# Antibody Fv design against an Arcadin 1 domain-containing protein

Target, an Arcadin 1 domain-containing protein from Thermoprotei (possibly one domain of it): MITIKGYVVSKTLVNDPTGGKMIAIQIVEERETPGPVITGTDETSQMMRDVMPLVQQLLRSMPMVGPLMSGKVPIPRLLIWLNEDEAEALGPRLDVGDAVEIRIDNGKLELVKV

Starting Fv: VH: QVQLVQSGAEVKKPGSSVKVSCKASGYTFSKYPMHWVRQAPGQGLEWIGYIYLGFNIIEYNQKFKDKATITADESTNTAYMELSSLRSEDTAVYYCARDDNVLDYWGQGTLVTVSS VL: DIQMTQSPSTLSASVGDRVTITCSASSSLYYVHWYQQKPGKAPKLLIYTTNKLYSGVPARFSGSGSGTEFTLTISSLQPDDFATYYCHQDNQPPQTFGQGTKVEVK

The two are predicted to dock like this:
């Protein structure tokens, strides 16, 4: 069994192409970015060191860049669209900010509110 | 049978706030999102946001995120929108509208006039 | 944001005329909705999901289109049809409306 720890970052109503409604739920994991300090000697760390300054310069001119520069970033882990009946059937009600675990085991995926 | 009845017109000074109400009847209030839309004098329609109590969702047009606060009280079947830090350009008719995959029923509108 | 541009902004017409109003979206849409508004009144739903007639709306109203171009048609204009018409997209937030088309007496 593999467990992904994250939180609900958004829960939104979207219209589908048939004119129905869906509830879109996005779960992210916060990760430490290798931003200001990259001290590893492996090839991946070296590549990040070479590219990151250029990326940071580009992104600083954009809105919503603050989280990236703080050393933590939200990594998308799950985005699911459920119609209203399916969202109702989802066991625990998931709201924005809720901590959740995504449990993956032998073809099963389980969302657990912690 | 579905009916949306809004609070009466308001005259406000710049810098103040106003809270507009929209009382719903004839349907299960929590099962349908309630939207707010404004129309400045002689202008078109501008979407503000909605509340969907059944799934605990509130969304705003980014333009109004710091201007409008949308709430609802299921016990009275009433949606509210509060506008803060009013300016003259906030003068408009404010509508509530029910979402049944489209805005099918609208309130009568509430005129908010902001003048010194 | 998806910009909705209606054409024409104002249309002068006589009773019995065929009236066509277009709505152009800055990005492809699944569908649009159409509303009628008379002075001092709330908008009234006419057409939803591009081409579906809302209950109680006369059959002279119709809608068509796909992608970025949508049309509202009144087959034979009646006195009750002098009003302003808006197209509306709710496919992507923020929801947006066309600037309106005023249909007035020629």
């Amino acid at each position: 069994m593999i467990t992904i720890k994250g939180y609900v970052v958004s829960k939104t109503l979207v219209n589908d192409p048939t004119g129905g409604k869906m509830i879109a739920i996005q779960i992210v994991e916060e990760r430490e970015t290798p931003g200001p300090v990259i001290t590893g000697t492996d090839e991946t760390s070296q590549m990040m060191r070479d590219v990151m300054p250029l990326v940071q310069q580009l992104l600083r001119s954009m809105p919503m860049v603050g989280p990236l520069m703080s050393g933590k970033v939200p990594i998308p882990r799950l985005l699911i669209w459920l119609n209203e009946d399916e969202a109702e059937a989802l066991g625990p009600r998931l709201d924005v900010g809720d901590a959740v675990e995504i449990r993956i085991d032998n073809g099963k995926l389980e969302l657990v509110k912690v | 049978q579905v009916q949306l009845v809004q609070s009466g017109a308001e005259v406000k000074k710049p810098g103040s706030s106003v809270k507009v109400s929209c009382k719903a009847s004839g349907y299960t209030f929590s099962k349908y999102p309630m939207h707010w839309v404004r129309q400045a004098p002689g202008q078109g329609l501008e979407w503000i946001g909605y509340i969907y109590l059944g799934f605990n969702i509130i969304e705003y047009n980014q333009k109004f995120k710091d201007k409008a606060t949308i709430t609802a009280d299921e016990s009275t079947n009433t949606a509210y929108m509060e506008l803060s830090s009013l300016r003259s350009e906030d003068t408009a008719v404010y509508y509530c509208a029910r979402d049944d995959n489209v805005l099918d029923y609208w309130g009568q509108g509430t005129l908010v006039t902001v003048s010194s | 944001d998806i910009q909705m541009t209606q054409s024409p902004s104002t249309l002068s017409a006589s009773v019995g005329d065929r009236v066509t109003i277009t709505c152009s979206a800055s990005s492809s849409l699944y569908y649009v909705h159409w509303y009628q508004q008379k002075p001092g009144k709330a908008p009234k739903l006419l057409i939803y999901t591009t081409n579906k007639l809302y209950s109680g709306v006369p059959a002279r109203f119709s809608g068509s289109g796909s992608g970025t171009e949508f049309t509202l048609t009144i087959s034979s204009l009646q006195p009750d049809d002098f009003a302003t018409y808006y197209c509306h997209q709710d496919n992507q937030p923020p929801q947006t409306f066309g600037q309106g088309t005023k249909v007035e007496v020629k």

The site comprised target residues K11 to I23, which form strands and a connecting loop, along with helical E84, A87 and E88 and loop residues R93 and D95. At the start, heavy-chain CDR-H2 covered target K11 to L13, I23, E84, A87 and D95. Heavy-chain D99 formed a salt bridge with target K21, and the light chain met the stretch from N15 to G19.

Nothing was measured: all structures and outcomes here were computed. Numbering runs sequentially along each chain, without an antibody numbering scheme. The parent sequence is the best design at the time of each variant.

## 1. Heavy-chain G54K + F55H + N101E, light-chain Q95W

This variant outperformed the starting sequence in silico. In CDR-H2, heavy-chain K54 formed salt bridges with target E84 and E88, where glycine had made no steady contact. Heavy-chain H55 kept the backbone hydrogen bond to target K11 and the packing on I23, but traded packing on E84 and A87 for a hydrogen bond to E84. Basic and polar side chains plausibly suit this acidic helix.

In CDR-H3, heavy-chain E101 lay against target G19 and G20 and made a backbone hydrogen bond to K21, all of which asparagine had only grazed. Light-chain W95, in CDR-L3, added packing on target K21. No mutation could be credited alone, and all four were carried forward.

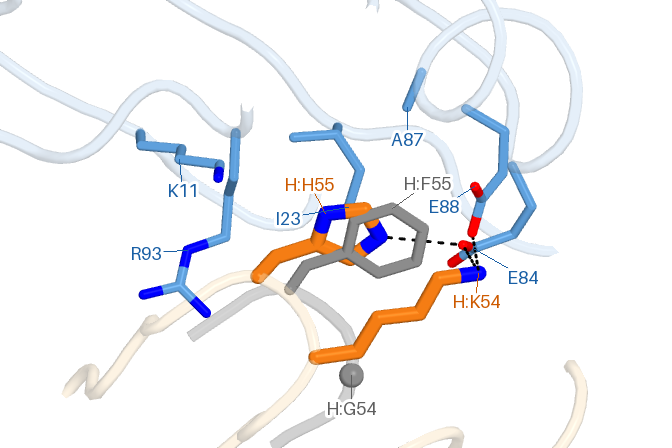
Heavy-chain F55H + G54K near target K11, I23, E84 and E88, with old side chains gray, new ones orange and target residues blue. Here and below, any dashes link polar atoms that lie close in one sampled model; a bond that most other predictions lack is treated as absent in the text.

## 2. Heavy-chain N56D, light-chain Y31N

The pair underperformed the parent sequence in silico. Heavy-chain N56 had hydrogen-bonded to target D95. Aspartate gained a salt bridge with R93 but put a negative charge beside D95, which may have offset it. In CDR-L1, light-chain Y31 had packed along the target loop and hydrogen-bonded to N15 and the backbone of D16 and G20, whereas asparagine only brushed P17. Neither mutation was kept.

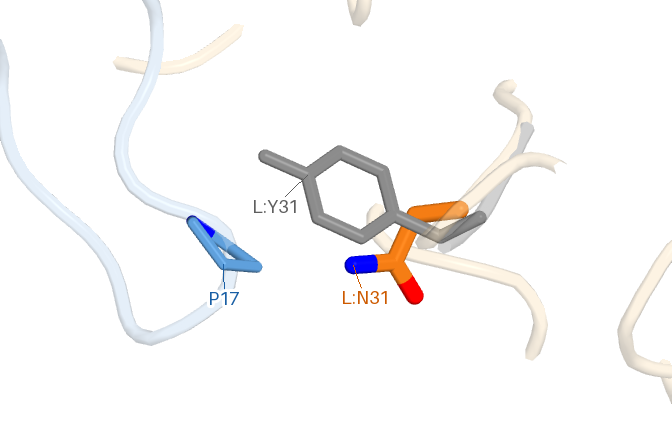
Light-chain Y31N near target P17, with the old binder laid onto the new pose.

## 3. Heavy-chain Y32K, light-chain Y31N

In silico, this variant was about level with the parent sequence, which was retained. Heavy-chain position 32 made no steady contact with either side chain. Light-chain N31 again gave up the tyrosine's contacts, but this time hydrogen-bonded to the backbone of target P17. Losing that tyrosine was therefore not always costly.

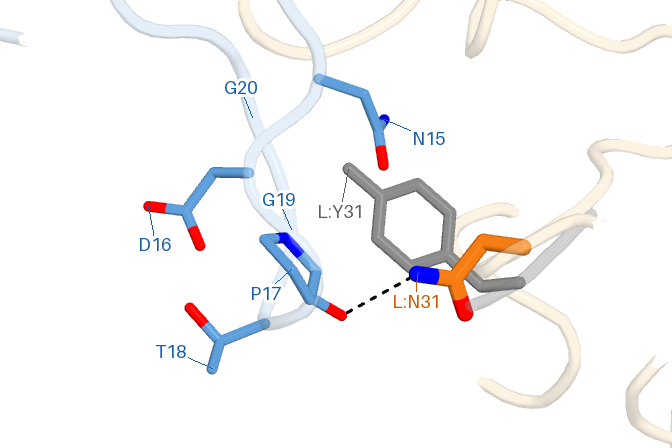
Light-chain Y31N beside the target stretch from N15 to G20.

## 4. Heavy-chain Y50S + Y52G + L53Q + K54Q

These mutations underperformed by a wide margin in silico and were discarded. The model could not place the Fv reliably, so only the old contacts offered clues. Heavy-chain Y50 and Y52 had both packed on target L13 while hydrogen-bonding to its backbone and to E84, respectively. Serine and glycine cannot supply that aromatic surface, and glutamine lacks the charge that paired heavy-chain K54 with the target helix. Heavy-chain L53 had been peripheral.

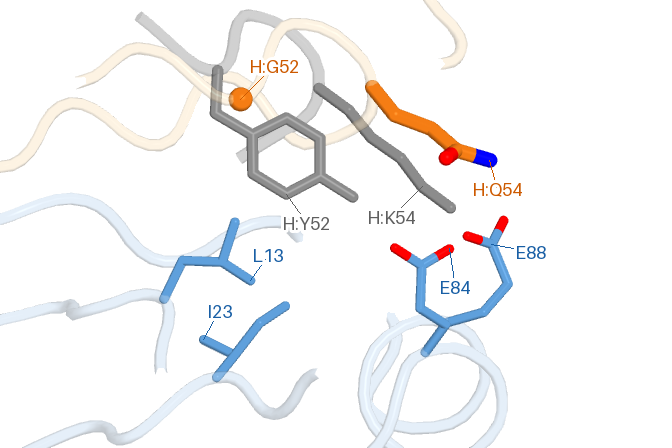
Heavy-chain Y52G + K54Q with target L13, I23, E84 and E88.

## 5. Light-chain Y31N + N91V

The variant underperformed in silico, leaving the parent sequence in place. Light-chain N31 hardly reached target P17, and V91 drew away from target N15, against which asparagine had packed. Weakening both contacts with this stretch together may explain the decline.

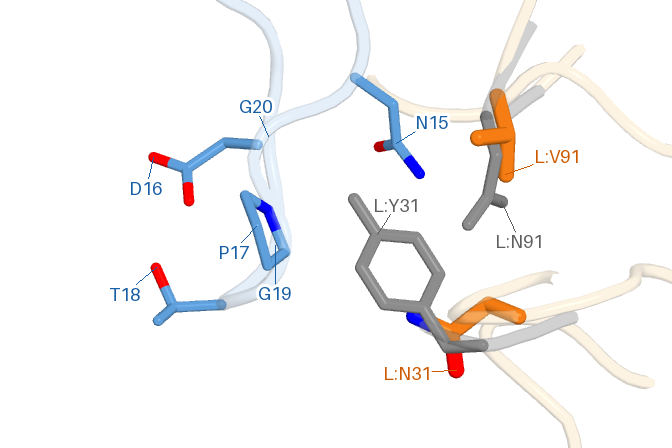
Light-chain Y31N + N91V beside target N15 to G20.

## 6. Heavy-chain N56Y + I57L, light-chain Y31H + N91A

This combination underperformed in silico and was dropped. Heavy-chain Y56 still packed on target R93 but lost the hydrogen bond to D95. Heavy-chain L57 kept target K11 while exchanging T12 and I23 for L13. Light-chain H31 only skimmed target P17, and the short A91 lost N15. The cost could have arisen on either chain.

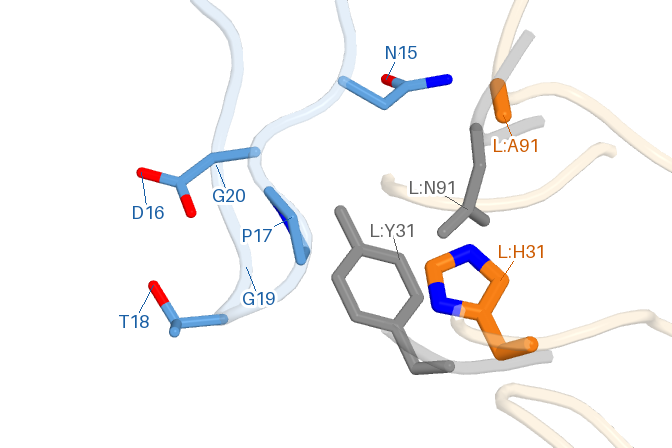
Light-chain Y31H + N91A beside target N15 to G20.

## 7. Heavy-chain I57Y, light-chain Y30I + Y31T + W95I

In silico, the variant heavily underperformed the parent sequence and was rejected. No dependable pose emerged. The light chain lost aromatic rings that had rested on target P17, G19 and K21. Meanwhile, tyrosine may have been too bulky where heavy-chain I57 had fitted against target K11, T12 and I23.

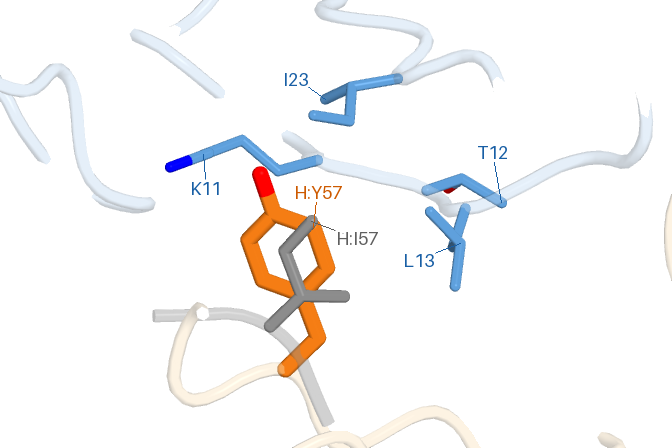
Heavy-chain I57Y with target K11, T12, L13 and I23.

## 8. Heavy-chain Y52N + N56Y, light-chain T49G + W95Q

This set also underperformed sharply in silico and was not kept. Its placement was too uncertain to read new contacts. It removed the heavy-chain Y52 ring from target L13 and I23, the heavy-chain N56 amide from D95, and the light-chain W95 ring from K21. Those losses probably mattered more than light-chain T49, which had scarcely met the target.

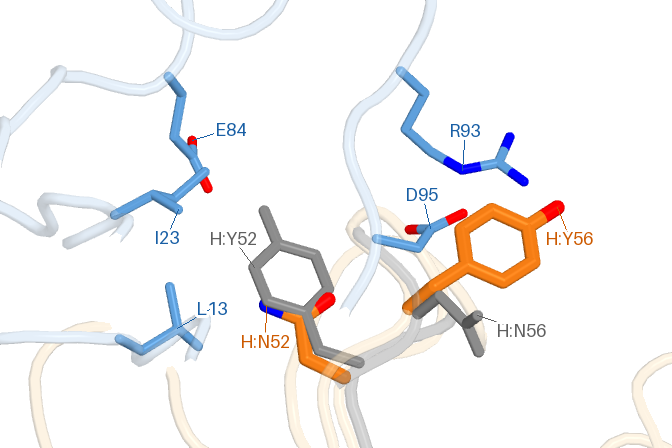
Heavy-chain Y52N + N56Y with target L13, I23, E84, R93 and D95.

## 9. Light-chain Y30D + D90E

The pair outperformed the parent sequence in silico, and both mutations were carried forward. Light-chain D30 retained the tyrosine's packing on target P17 and added a hydrogen bond to N15, whose amide can donate to a carboxylate. The longer light-chain E90 kept its packing and salt bridge with target K21 but released N15, as did light-chain Y31. The rearranged hydrogen bonding may have suited N15 better, though neither mutation was tested alone.

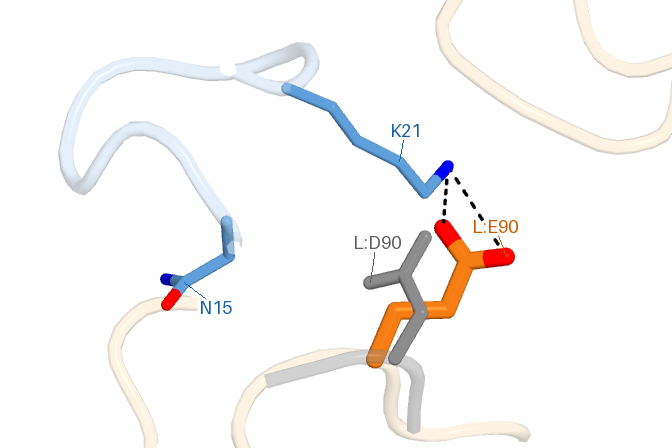
Light-chain D90E with target N15 and K21.

## 10. Heavy-chain Y32K + H55F, light-chain Y31F + W95Q

Against the new parent sequence, this variant underperformed in silico and was set aside. Heavy-chain F55 regained packing on target E84 and A87 but could not hydrogen-bond to E84, and the neighbouring K54 lost its salt bridge to that residue. Light-chain F31, lacking a hydroxyl, lost the bonds to the backbone of target D16 and G20. Light-chain Q95 gave up the tryptophan's packing on target L13 and K21. Heavy-chain K32 again made no steady contact.

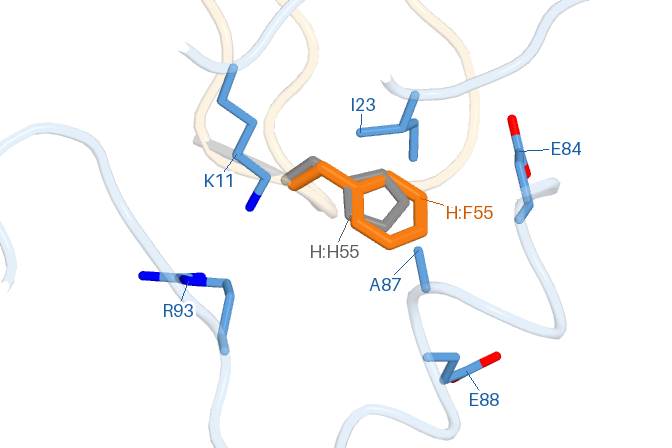
Heavy-chain H55F with target K11, I23, E84 and A87.

## 11. Heavy-chain Y50R + N56S + E59F, light-chain D30Y

The variant underperformed severely in silico and was discarded. The model found no convincing arrangement. Arginine at heavy-chain 50 may have been a poor partner for hydrophobic target L13. The other mutations replaced heavy-chain residues contacting target D95 and T12, and the light-chain aspartate bonded to N15.

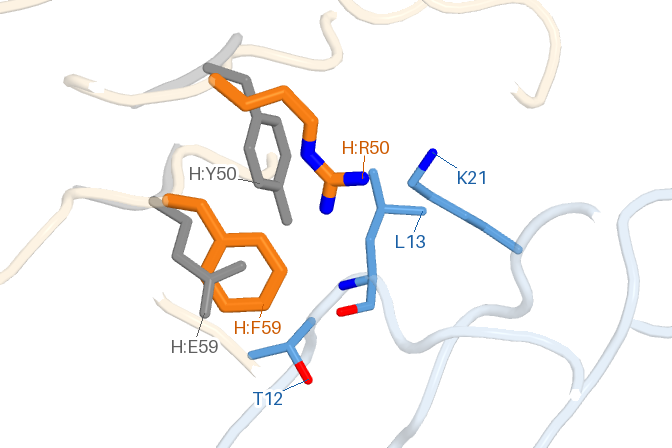
Heavy-chain E59F + Y50R near target T12, L13 and K21, with the variant laid onto the parent pose.

## 12. Heavy-chain Y52K, light-chain K52R

This pair underperformed by a large margin in silico, so the parent sequence stood. Again no reliable pose was obtained. The light-chain mutation was conservative and at the fringe, near target T18, making heavy-chain Y52K the likelier cause. Lysine might complement target E84, but it lacks the ring that had covered L13.

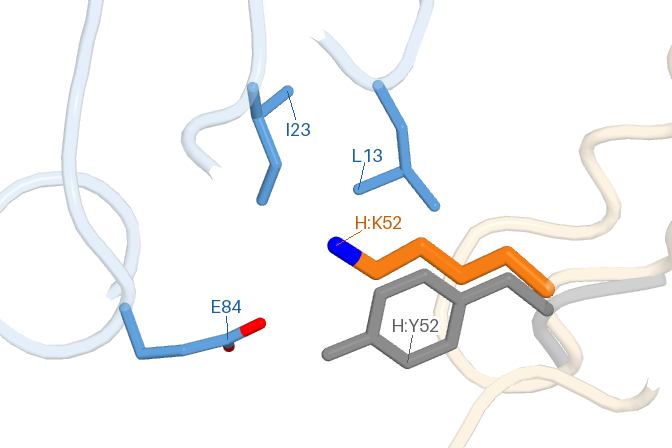
Heavy-chain Y52K near target L13, I23 and E84, with the variant laid onto the parent pose.

## 13. Heavy-chain I57W, light-chain D30V

In silico, the variant greatly underperformed and was dropped. Heavy-chain W57 left target K11 and T12 for L13, I23 and A87, and the pose shifted, perhaps to accommodate its bulk. Heavy-chain Y50 lost its bond to the target L13 backbone, Y52 came off L13, and K54 lost target E88. Light-chain V30 held neither target N15 nor P17.

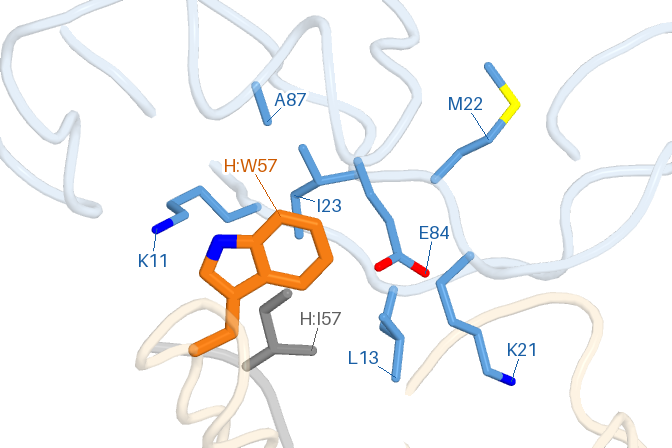
Heavy-chain I57W with target K11, L13, K21, I23 and A87.

## 14. Heavy-chain I57V, light-chain D30E

These mutations underperformed markedly in silico and were rejected. The shorter heavy-chain V57 kept target K11 but lost T12. The longer light-chain E30 kept target P17 but lost the hydrogen bond to N15. Side-chain length may matter at both positions, although such modest contact changes did not fully explain so large a drop.

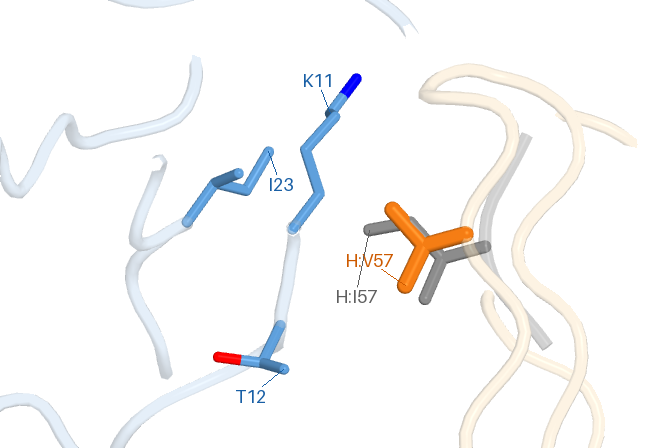
Heavy-chain I57V with target K11, T12 and I23.

## 15. Heavy-chain Y50D + V102I

The variant strongly underperformed the parent sequence in silico and was not adopted. Heavy-chain D50 lost both the packing on target L13 and the bond to its backbone, as might be expected of a short, charged side chain facing leucine. Heavy-chain position 102 went from grazing target K21 to no steady contact, so Y50D was the more probable cause. Heavy-chain E101 also lost its backbone bond to target K21.

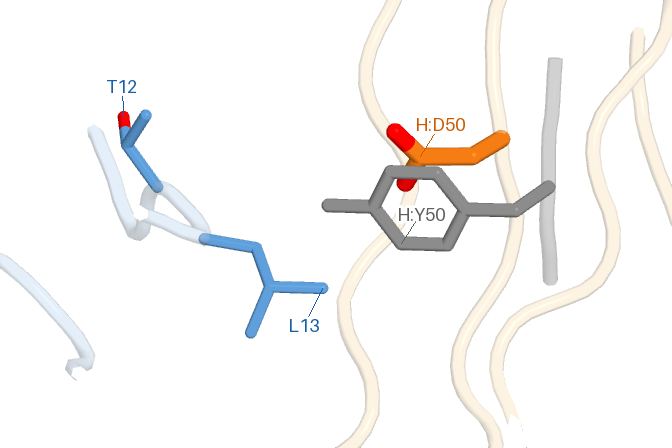
Heavy-chain Y50D with target T12 and L13.

## 16. Heavy-chain H55F + I58T, light-chain Y31F + N91V

This combination underperformed badly in silico and was discarded. As in variant 10, heavy-chain H55F came with the loss of its hydrogen bond and the K54 salt bridge to target E84. Light-chain F31 retained only packing on target N15, and V91 lost the asparagine's hydrogen bond to it. Heavy-chain position 58 stayed out of contact. Stripping polar groups from both ends of the interface probably contributed.

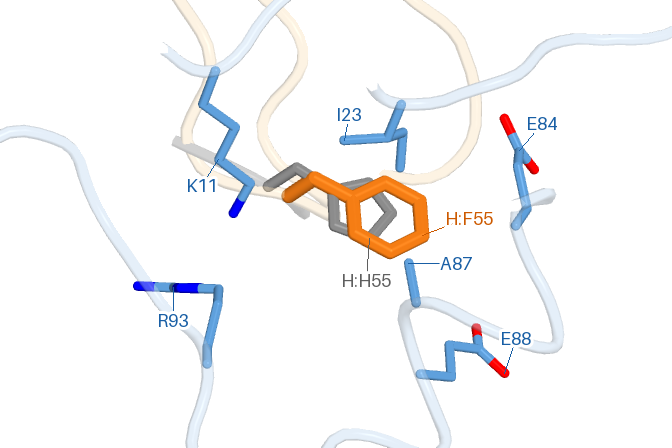
Heavy-chain H55F with target K11, I23, E84 and A87.

## 17. Heavy-chain N56D, light-chain N91Q

The pair underperformed steeply in silico and was not kept. As in variant 2, heavy-chain D56 paired with target R93 while sitting near the like-charged D95. The longer light-chain Q91 lost the hydrogen bond to target N15, as did light-chain D30. Either the repulsion or the loosened hold on N15 could have been responsible.

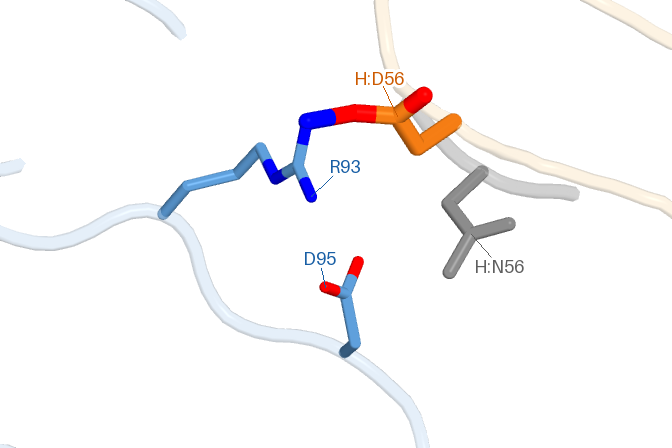
Heavy-chain N56D with target R93 and D95.

## The resulting design

Variant 9 was the best overall, combining heavy-chain G54K + F55H + N101E with light-chain Y30D + D90E + Q95W. It far outperformed the starting sequence in silico, and its predicted interface was moderately confident.

Final Fv: VH: QVQLVQSGAEVKKPGSSVKVSCKASGYTFSKYPMHWVRQAPGQGLEWIGYIYLKHNIIEYNQKFKDKATITADESTNTAYMELSSLRSEDTAVYYCARDDEVLDYWGQGTLVTVSS VL: DIQMTQSPSTLSASVGDRVTITCSASSSLDYVHWYQQKPGKAPKLLIYTTNKLYSGVPARFSGSGSGTEFTLTISSLQPDDFATYYCHQENQPPWTFGQGTKVEVK

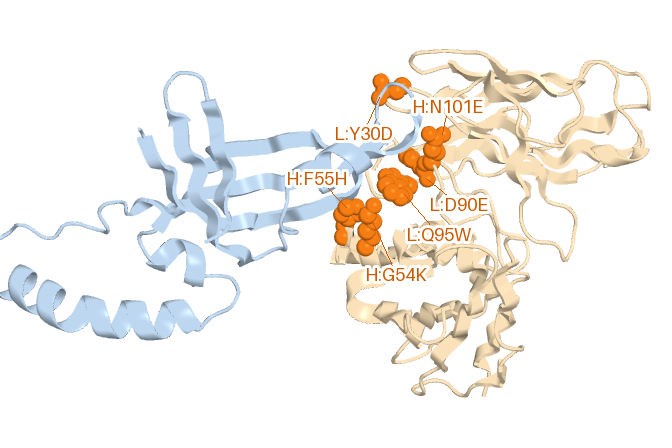
The whole final complex, with the target pale blue, the binder pale orange and side chains that differ from the start as orange spheres.

## What the predictions favored

Mutations always came in groups, so preferences at single positions are inferences. The predictions favored tyrosines at heavy-chain 50 and 52, covering target L13 while offering hydrogen bonds. The acidic target helix at E84 and E88 was matched by lysine at heavy-chain 54 and histidine at 55. Neutral asparagine suited heavy-chain 56, between target R93 and D95, and isoleucine suited heavy-chain 57, against K11 and T12.

Target K21 was held by acidic heavy-chain D99 and light-chain E90, a backbone bond from heavy-chain E101, and the light-chain W95 ring. Target N15 was best served by short polar side chains, light-chain D30 and N91. Light-chain Y31 fitted the adjoining loop, though one variant tolerated asparagine there.

The predictions argued against small or charged replacements for the heavy-chain tyrosines over target L13, resizing heavy-chain 57, placing an acid beside target D95, and giving up the hydrogen bonds to target E84 and N15.